# Reading mutations in a nanobody against a C40 family peptidase

The target is a C40 family peptidase, with this sequence: MERFIGIPYVPHGRGYDGADCWGVLYLYYRDILGILVPTYVAEMEVRRFDRRDIGPLMRAERDRDWVQVETPAIGDCVLMRAGRHDSHVGVFLGGGRMLHSEGPHPSQIERMADVRWRDRITGFYRTIHVDSPKRDAPDHRAERDGGRLSAPLSSS

The starting nanobody has this sequence: EVQLVESGGGLVQPGRSLTLSCAASGFTVSSYLMGWYRQAPGKQRELVAAITRRGIDYADSVKGRFTISRDNAKNSIYLQMNSLRPEDTALYYCARGAGYGGSLSDWVWGQGTQVTVSS

Predicted complex (target, then binder):
């Protein structure tokens, strides 16, 4: 987790030397969860004023990548408004916390209940792009909102 | 037992090529994110290339020069490294991702193979 704090904000960035909100999520999914989600680079490099809406990507039924969930589990996407569009995203870490980066600010962990974010959250989304079978263990998905079984650990 | 065994590292001159191999046992490579990560002295471990059933990701610094591949019959992954540069010098690790619902502690790592590109 330490490497995910303080990543410089760079529009369209997908690396640790610079990432935007989706870039930070992309890195977390790849390097913590072991999941490749769509980069959405083409969809998010729109030069026209209304093309930075992430909501349609999350809600798409054709070529669906995400399923909306009512209660987030660790790793789920936290979708947030900026004005009239769902233009910001974070990763739920459990305990009411999220990892995110909203320009020009570097990536950081913040509480979703904070007034800066609480009323901007429009939904939680879970990826359908699971490349690995779940390990043979008791079903622990219902308990993914906290604890070691649900929380990522720092990498060295 | 789950294991990853890397091979193919060595000392090479700039501009030359190397192929790294990683043989996996105890799990099926096609069921996980498999990747090559590297760590140079004084730097954090970084992605070089990752392969899943959905696609392949490369670090910007190696895109166009390195190619990851997977052989499901041999339960192995490979990294073809062309046009090697001194900045590619690092200890290269084969890695298996945690899997759905897992954590960073569930990642599996090989012991690493050294690649040295002398300038």
């Amino acid at each position: 987790m330490e490497r995910f704090i303080g990543i410089p904000y760079v529009p369209h960035g997908r690396g640790y030397d610079g990432a935007d909100c989706w870039g930070v999520l992309y890195l977390y999914y790849r390097d913590i969860l072991g999941i490749l989600v769509p980069t959405y680079v083409a969809e998010m490099e729109v030069r026209r004023f209304d093309r930075r809406d992430i909501g349609p990507l999350m809600r798409a039924e054709r070529d669906r990548d995400w399923v909306q969930v009512e209660t987030p589990a660790i790793g789920d996407c936290v979708l947030m408004r900026a004005g009239r569009h769902d233009s910001h995203v974070g990763v739920f870490l459990g305990g009411g916390r999220m990892l995110h980066s909203e320009g020009p600010h570097p990536s950081q962990i913040e509480r979703m209940a904070d007034v800066r974010w609480r009323d901007r959250i429009t939904g939680f989304y879970r990826t359908i792009h699971v490349d690995s079978p779940k390990r043979d263990a008791p079903d622990h998905r219902a308990e993914r909102d906290g604890g070691r079984l649900s929380a990522p650990l720092s990498s060295s | 037992e789950v294991q990853l065994v890397e091979s193919g590292g060595g000392l090479v001159q700039p501009g030359r090529s190397l192929t790294l191999s990683c043989a996996a046992s105890g799990f099926t490579v096609s069921s996980y994110l498999m990747g090559w990560y590297r760590q140079a002295p004084g730097k954090q471990r970084e992605l070089v290339a990752a392969i899943t059933r959905r696609g392949i990701d490369y670090a910007d610094s190696v895109k166009g020069r390195f190619t990851i591949s997977r052989d499901n019959a041999k339960n192995s992954i490979y990294l073809q490294m062309n046009s090697l540069r001194p900045e590619d010098t690092a200890l290269y690790y084969c890695a298996r991702g945690a899997g759905y619902g897992g954590s960073l502690s569930d990642w599996v790592w090989g012991q690493g193979t050294q690649v040295t590109v002398s300038s």

All structures and binding outcomes here are computed predictions, and none comes from an experiment.

## 1. Thr52 to Lys

Is predicted binding diminished when the binder's CDR2 carries Thr52 to Lys? Yes, greatly, so the starting design remains the reference, the best design so far and the basis for the next variant.

Thr52 rests against the target's Leu36 and Asp131 and forms a hydrogen bond with the aspartate. With lysine, the binder cannot be placed reliably. A long, positive side chain may be a poor fit beside the binder's own Arg53 and Arg54, even with an acidic target residue nearby.

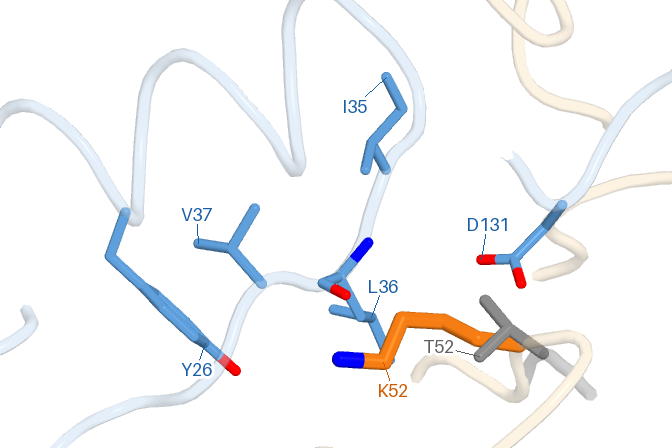
Thr52 to Lys is overlaid on the reference pose, with the old side chain in gray, the new one in orange and target residues including Leu36 and Asp131 in blue. Each close-up shows one of several predicted models, with close polar atoms joined by dashes; the description keeps to bonds found in a majority of the models.

## 2. Gly101 to Ser

Does Gly101 to Ser in the binder's CDR3 improve predicted binding, or is it a liability? It is a liability, and glycine stays.

Gly101 only grazes the target's Arg135, yet the serine variant has no dependable bound structure. So slight a contact does not explain the loss. The loop may need a backbone shape that glycine adopts more easily than other residues.

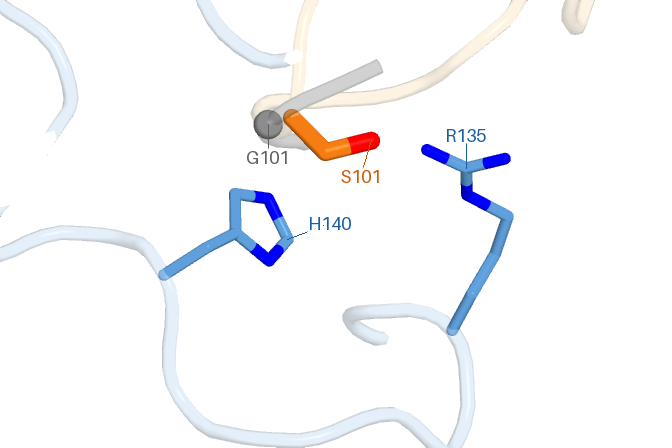
Gly101 to Ser is overlaid on the reference pose near the target's Arg135 and His140.

## 3. Thr52 to Gln

Does the CDR2 variant Thr52 to Gln represent an improvement in modelled binding? No, it is about level with the reference, which is kept.

Glutamine still lies against the target's Leu36 and gives up threonine's contacts with Asp131 for a hydrogen bond to the Leu36 backbone. The binder shifts, and its Asp57 comes away from Leu36. These gains and losses plausibly cancel, and they suggest that length alone was not the trouble with lysine.

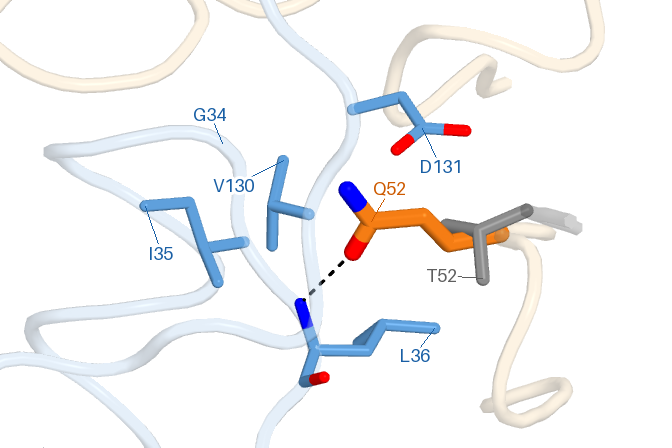
Thr52 to Gln is shown with the target's Ile35, Leu36 and Asp131.

## 4. Thr52 to Arg and Arg54 to Leu

Gain, loss or no change from pairing Thr52 to Arg with Arg54 to Leu in the binder's CDR2? A large predicted loss, and neither mutation is kept.

In the reference, Thr52 meets the target's Leu36 and Asp131. Arg54 forms a salt bridge with the target's Asp65, lies against Pro38 and His129, and hydrogen-bonds to that histidine. The variant yields no trustworthy pose to compare. Leucine cannot replace those polar bonds, and arginine again puts a positive charge at 52, so either mutation could be responsible.

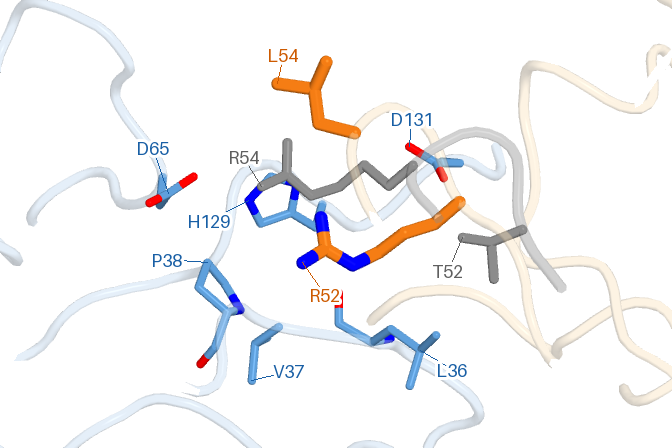
Thr52 to Arg and Arg54 to Leu appear with the target's Leu36, Pro38, Asp65, His129 and Asp131.

## 5. Leu33 to Met

Is predicted binding diminished by Leu33 to Met in the binder's CDR1? No, it is enhanced, and this variant becomes the reference.

Methionine covers the same target stretch as leucine: Gly34, Ile35 and Leu36. The pose adjusts, however, and the binder's Ala98 gains a backbone-to-backbone hydrogen bond with the target's own Leu33. An unbranched, flexible side chain may preserve the hydrophobic contact while letting CDR3 settle against the target.

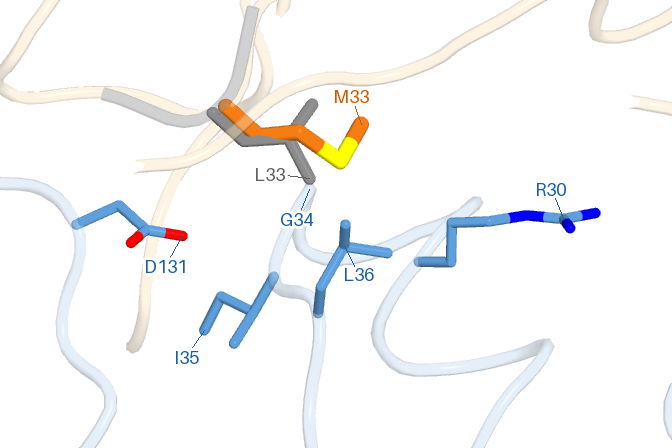
The binder's Leu33 to Met is shown beside the target's Gly34, Ile35 and Leu36.

## 6. Asp106 to Trp

Does Asp106 to Trp in the binder's CDR3 improve computed binding, or is it a liability? It is a liability, so the reference keeps Asp106.

The aspartate has no lasting contact with the target, whereas tryptophan reaches the target's Ala142 and Gly147. The binder also moves, and its Ala98 loses the backbone bond to the target's Leu33. The added surface seems not to compensate for disturbing the existing fit.

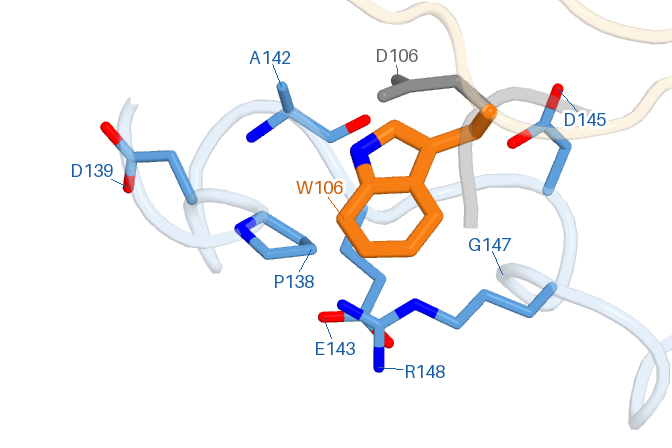
Asp106 to Trp is shown near the target's Ala142 and Gly147, with the earlier binder overlaid on the new pose.

## 7. Ala98 to Glu and Gly99 to Lys

Does the CDR3 variant combining Ala98 to Glu and Gly99 to Lys represent an improvement in predicted binding? No, it is a severe regression, and both mutations are dropped.

Both original residues hydrogen-bond through their backbones to the backbone of the target's Leu33. After the change, the binder's position on the target is uncertain. Such close backbone pairing may leave little room for long, charged side chains, though the effects of the two mutations cannot be separated.

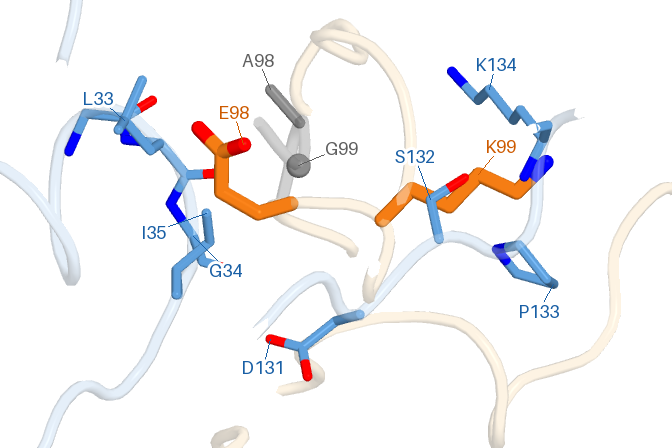
Ala98 to Glu and Gly99 to Lys are overlaid on the reference pose beside the target's Ile32 through Ile35 and Asp131 through Lys134.

## 8. Ala50 to Leu

Gain, loss or no change from Ala50 to Leu in the binder's CDR2? A large loss in modelled binding, leaving the reference as it is.

Ala50 lightly brushes the target's Leu36, while leucine leans on the target's Arg30 in an altered pose. The binder's Tyr100 picks up contacts with the target's Ile35, Gly75 and Thr127. However, the binder's Met33 and Asp57 both part from Leu36, and Asp57 loses its salt bridge to Arg30. The extra bulk probably pushes the binder off contacts that matter more than the new ones.

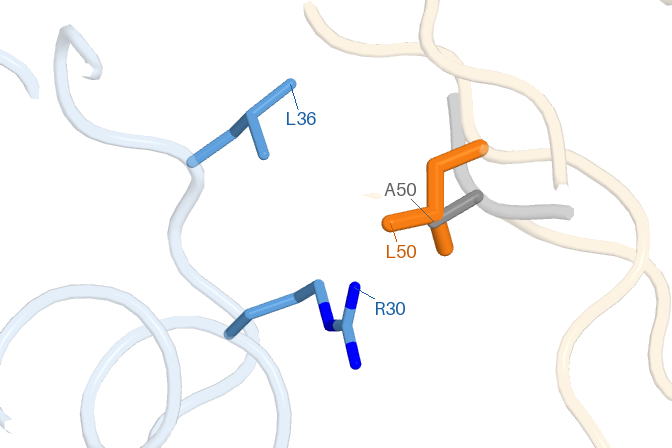
Ala50 to Leu is shown with the target's Arg30 and Leu36.

## 9. Asp106 to Tyr

Is binding expected to diminish with Asp106 to Tyr in the binder's CDR3? Yes, it is, and aspartate is retained.

Tyrosine lies against the target's His140, where aspartate had no stable partner, and the pose shifts. The contacts offer no clear cause for the decline. Since tryptophan also fares worse, this position may disfavor aromatic bulk or benefit from a negative charge.

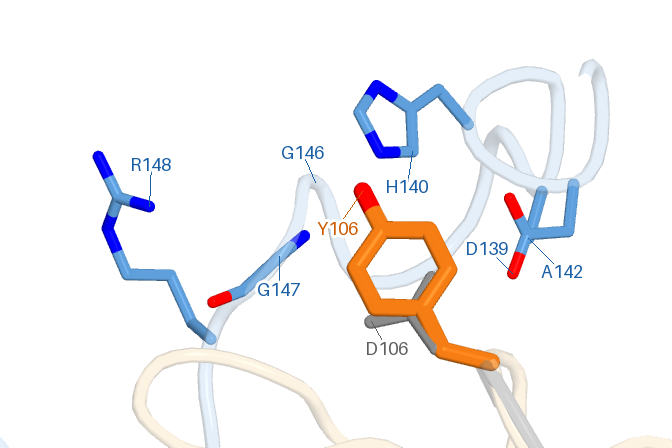
Asp106 to Tyr is shown near the target's Asp139, His140 and Ala142, with the earlier binder overlaid on the new pose.

## 10. Thr52 to Glu

Does Thr52 to Glu in the binder's CDR2 improve predicted binding, or is it a liability? It improves it, and Glu52 joins Met33 in the reference.

Before the mutation, threonine rests against the target's Leu36 and Asp131. Glutamate contacts the target's Ile35 and Leu36 and hydrogen-bonds to the Leu36 backbone. As the pose shifts, the binder's Arg54 bonds to that backbone too. Glutamine made a similar bond without benefit, and lysine fared badly, so negative charge may help, perhaps by balancing the binder's neighboring arginines. The comparison is imperfect because those variants lacked Met33.

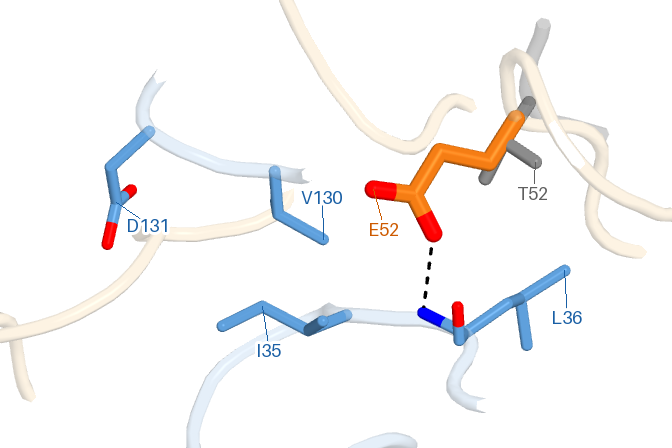
Thr52 to Glu appears with the target's Ile35, Leu36, Val130 and Asp131.

## 11. Gly99 to Ser

Does the CDR3 variant Gly99 to Ser represent an improvement in computed binding? No, it is a regression, and glycine stays.

Gly99 pairs its backbone with that of the target's Leu33, but serine loses this bond and only skims the target's His129. In the shifted pose, the binder's Arg54 gains a hydrogen bond to the backbone of the target's Ile128. Meanwhile, the binder's Glu52 and Asp57 separate from the target's Ile35 and Leu36, respectively, and its Tyr100 loses a hydrogen bond to the target's Asp76. Even a small side chain here appears to upset how the loop sits.

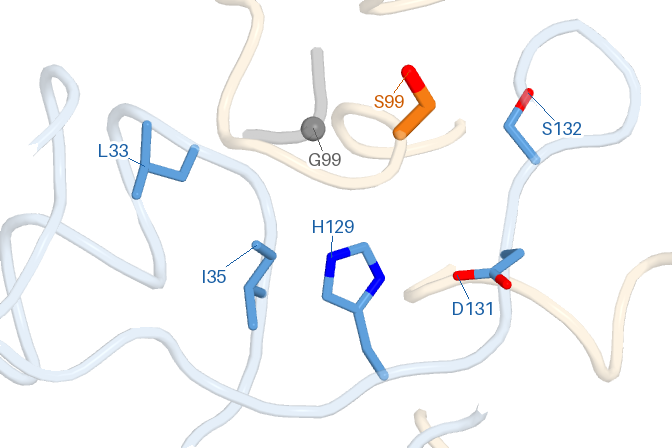
Gly99 to Ser is shown with the target's Leu33, Ile35 and His129.

## 12. Glu52 to Asp and Gly55 to Tyr

Gain, loss or no change from Glu52 to Asp together with Gly55 to Tyr in the binder's CDR2? A predicted gain, and both mutations enter the reference.

The shorter aspartate lets go of the target's Ile35 but keeps both the packing and the backbone hydrogen bond at Leu36. Gly55 scarcely reached Leu36, whereas tyrosine lies against the target's Leu36 and Pro38 and hydrogen-bonds to its Asp65. An aromatic ring tipped with a hydroxyl plausibly suits this nonpolar patch bordered by an acid.

The pose also moves. The binder's Arg53 replaces Arg54 in bonding to the Leu36 backbone and meets the target's His129, while the binder's Tyr100 gains contact with the target's Val130. Neither mutation is tested alone, so the credit belongs to the pair.

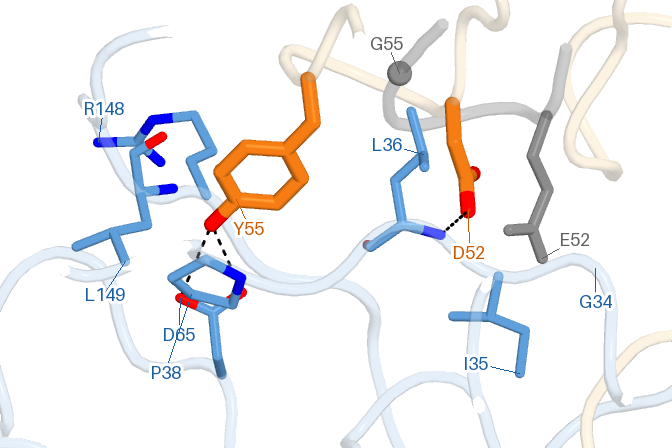
Glu52 to Asp and Gly55 to Tyr appear with the target's Ile35, Leu36, Pro38 and Asp65.

## 13. Leu104 to Tyr

Is predicted binding diminished by Leu104 to Tyr in the binder's CDR3? No, it is essentially undiminished, but without a gain the reference keeps leucine.

Leu104 sits against the target's Ile32, while tyrosine makes only glancing contact with Asp31 and Ile32. The binder's Tyr32 also loses touch with the target's Pro133. The lack of a clear penalty suggests that both lost contacts are secondary.

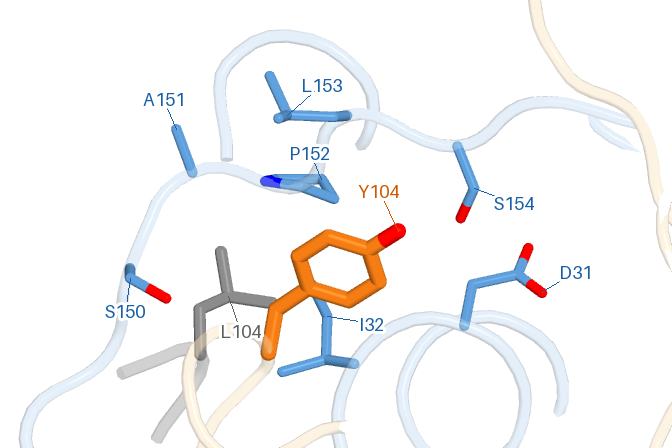
Leu104 to Tyr is shown with the target's Asp31, Ile32 and Ser150 through Ser154.

## 14. Tyr32 to Asn

Does Tyr32 to Asn in the binder's CDR1 improve modelled binding, or is it a liability? Neither: it is roughly neutral, and the reference stands.

The tyrosine rests on the target's Pro133, and the smaller asparagine just grazes Pro133 and Lys134. With a shift in pose, the binder's Tyr100 gains contact with the target's Gly75. Either that compensates or the ring at position 32 contributes little.

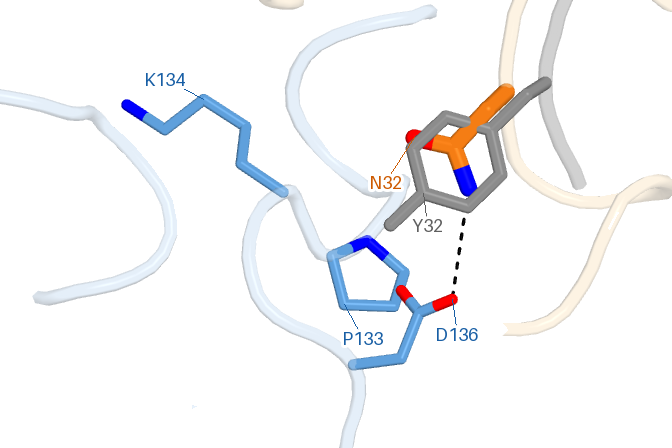
Tyr32 to Asn appears beside the target's Pro133, Lys134 and Asp136.

## 15. Ser103 to Tyr

Does the CDR3 variant Ser103 to Tyr represent an improvement in predicted binding? No, it is neither clearly better nor worse, and serine stays.

Ser103 has only a faint contact with the target's Ile32. Tyrosine lies against the target's Asp139 and hydrogen-bonds to its backbone, but the binder moves and its Tyr32 leaves the target's Pro133. As at position 106, reaching this later stretch of the target brings no net benefit.

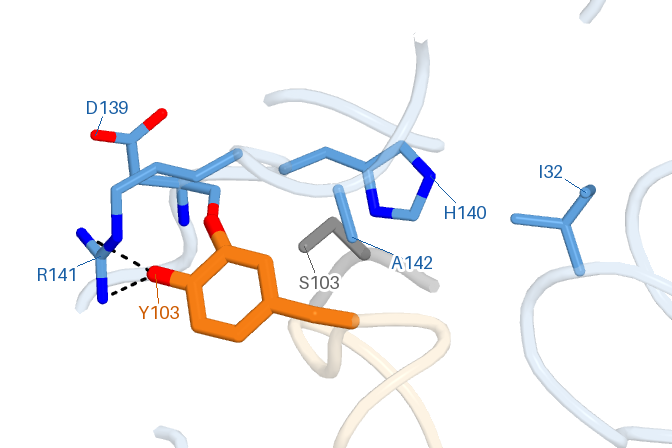
Ser103 to Tyr is shown with the target's Ile32 and Asp139 through Ala142.

## The best design and what the target favors

The best design overall is variant 12, which is predicted to bind far better than the start. It differs from the start by Leu33 to Met, Thr52 to Asp and Gly55 to Tyr.

Its sequence is: EVQLVESGGGLVQPGRSLTLSCAASGFTVSSYMMGWYRQAPGKQRELVAAIDRRYIDYADSVKGRFTISRDNAKNSIYLQMNSLRPEDTALYYCARGAGYGGSLSDWVWGQGTQVTVSS

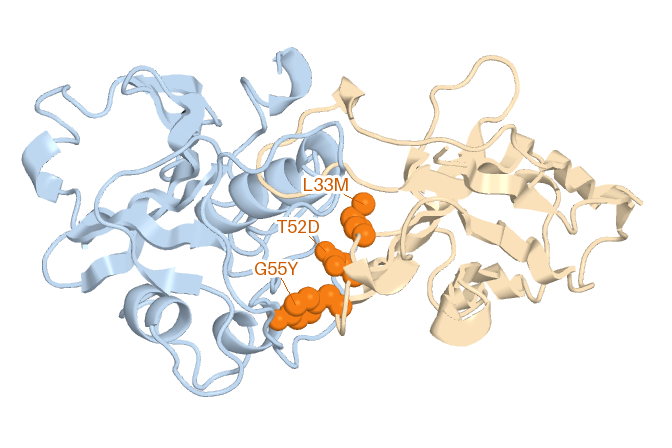
The final complex has the target in pale blue, the binder in pale orange and the side chains that differ from the start as orange spheres.

The predictions favor a binder built around the target's stretch from Arg30 to Pro38, especially Leu36. In the confidently modelled final interface, a flexible, hydrophobic methionine at binder position 33 covers the target's Gly34 through Leu36, and a small alanine at 50 fits beside Leu36. An acidic residue at 52 bonds to the Leu36 backbone, and the best result pairs aspartate there with tyrosine at 55. The binder's Arg54 and Asp57 supply opposite charges for the target's Asp65 and Arg30, although neither is mutated on its own.

In CDR3, the predictions favor keeping Ala98 and Gly99, whose backbones pair with the target's Leu33, along with glycine at 101. Two aromatic binder residues, neither of them varied, extend the interface. Tyr100 hydrogen-bonds to the target's Asp76 and Arg126, and Trp107 covers the target's Asp31 through Gly34. Binder positions 32, 103 and 104 tolerate the replacements tried but gain nothing from them.

The predictions argue against positive charge at binder position 52, extra bulk at 50, large aromatics at 106 and long, charged residues together at 98 and 99. They give little reward for new contacts at the edge of the site, and favor preserving the fit around the target's Leu33 and Leu36.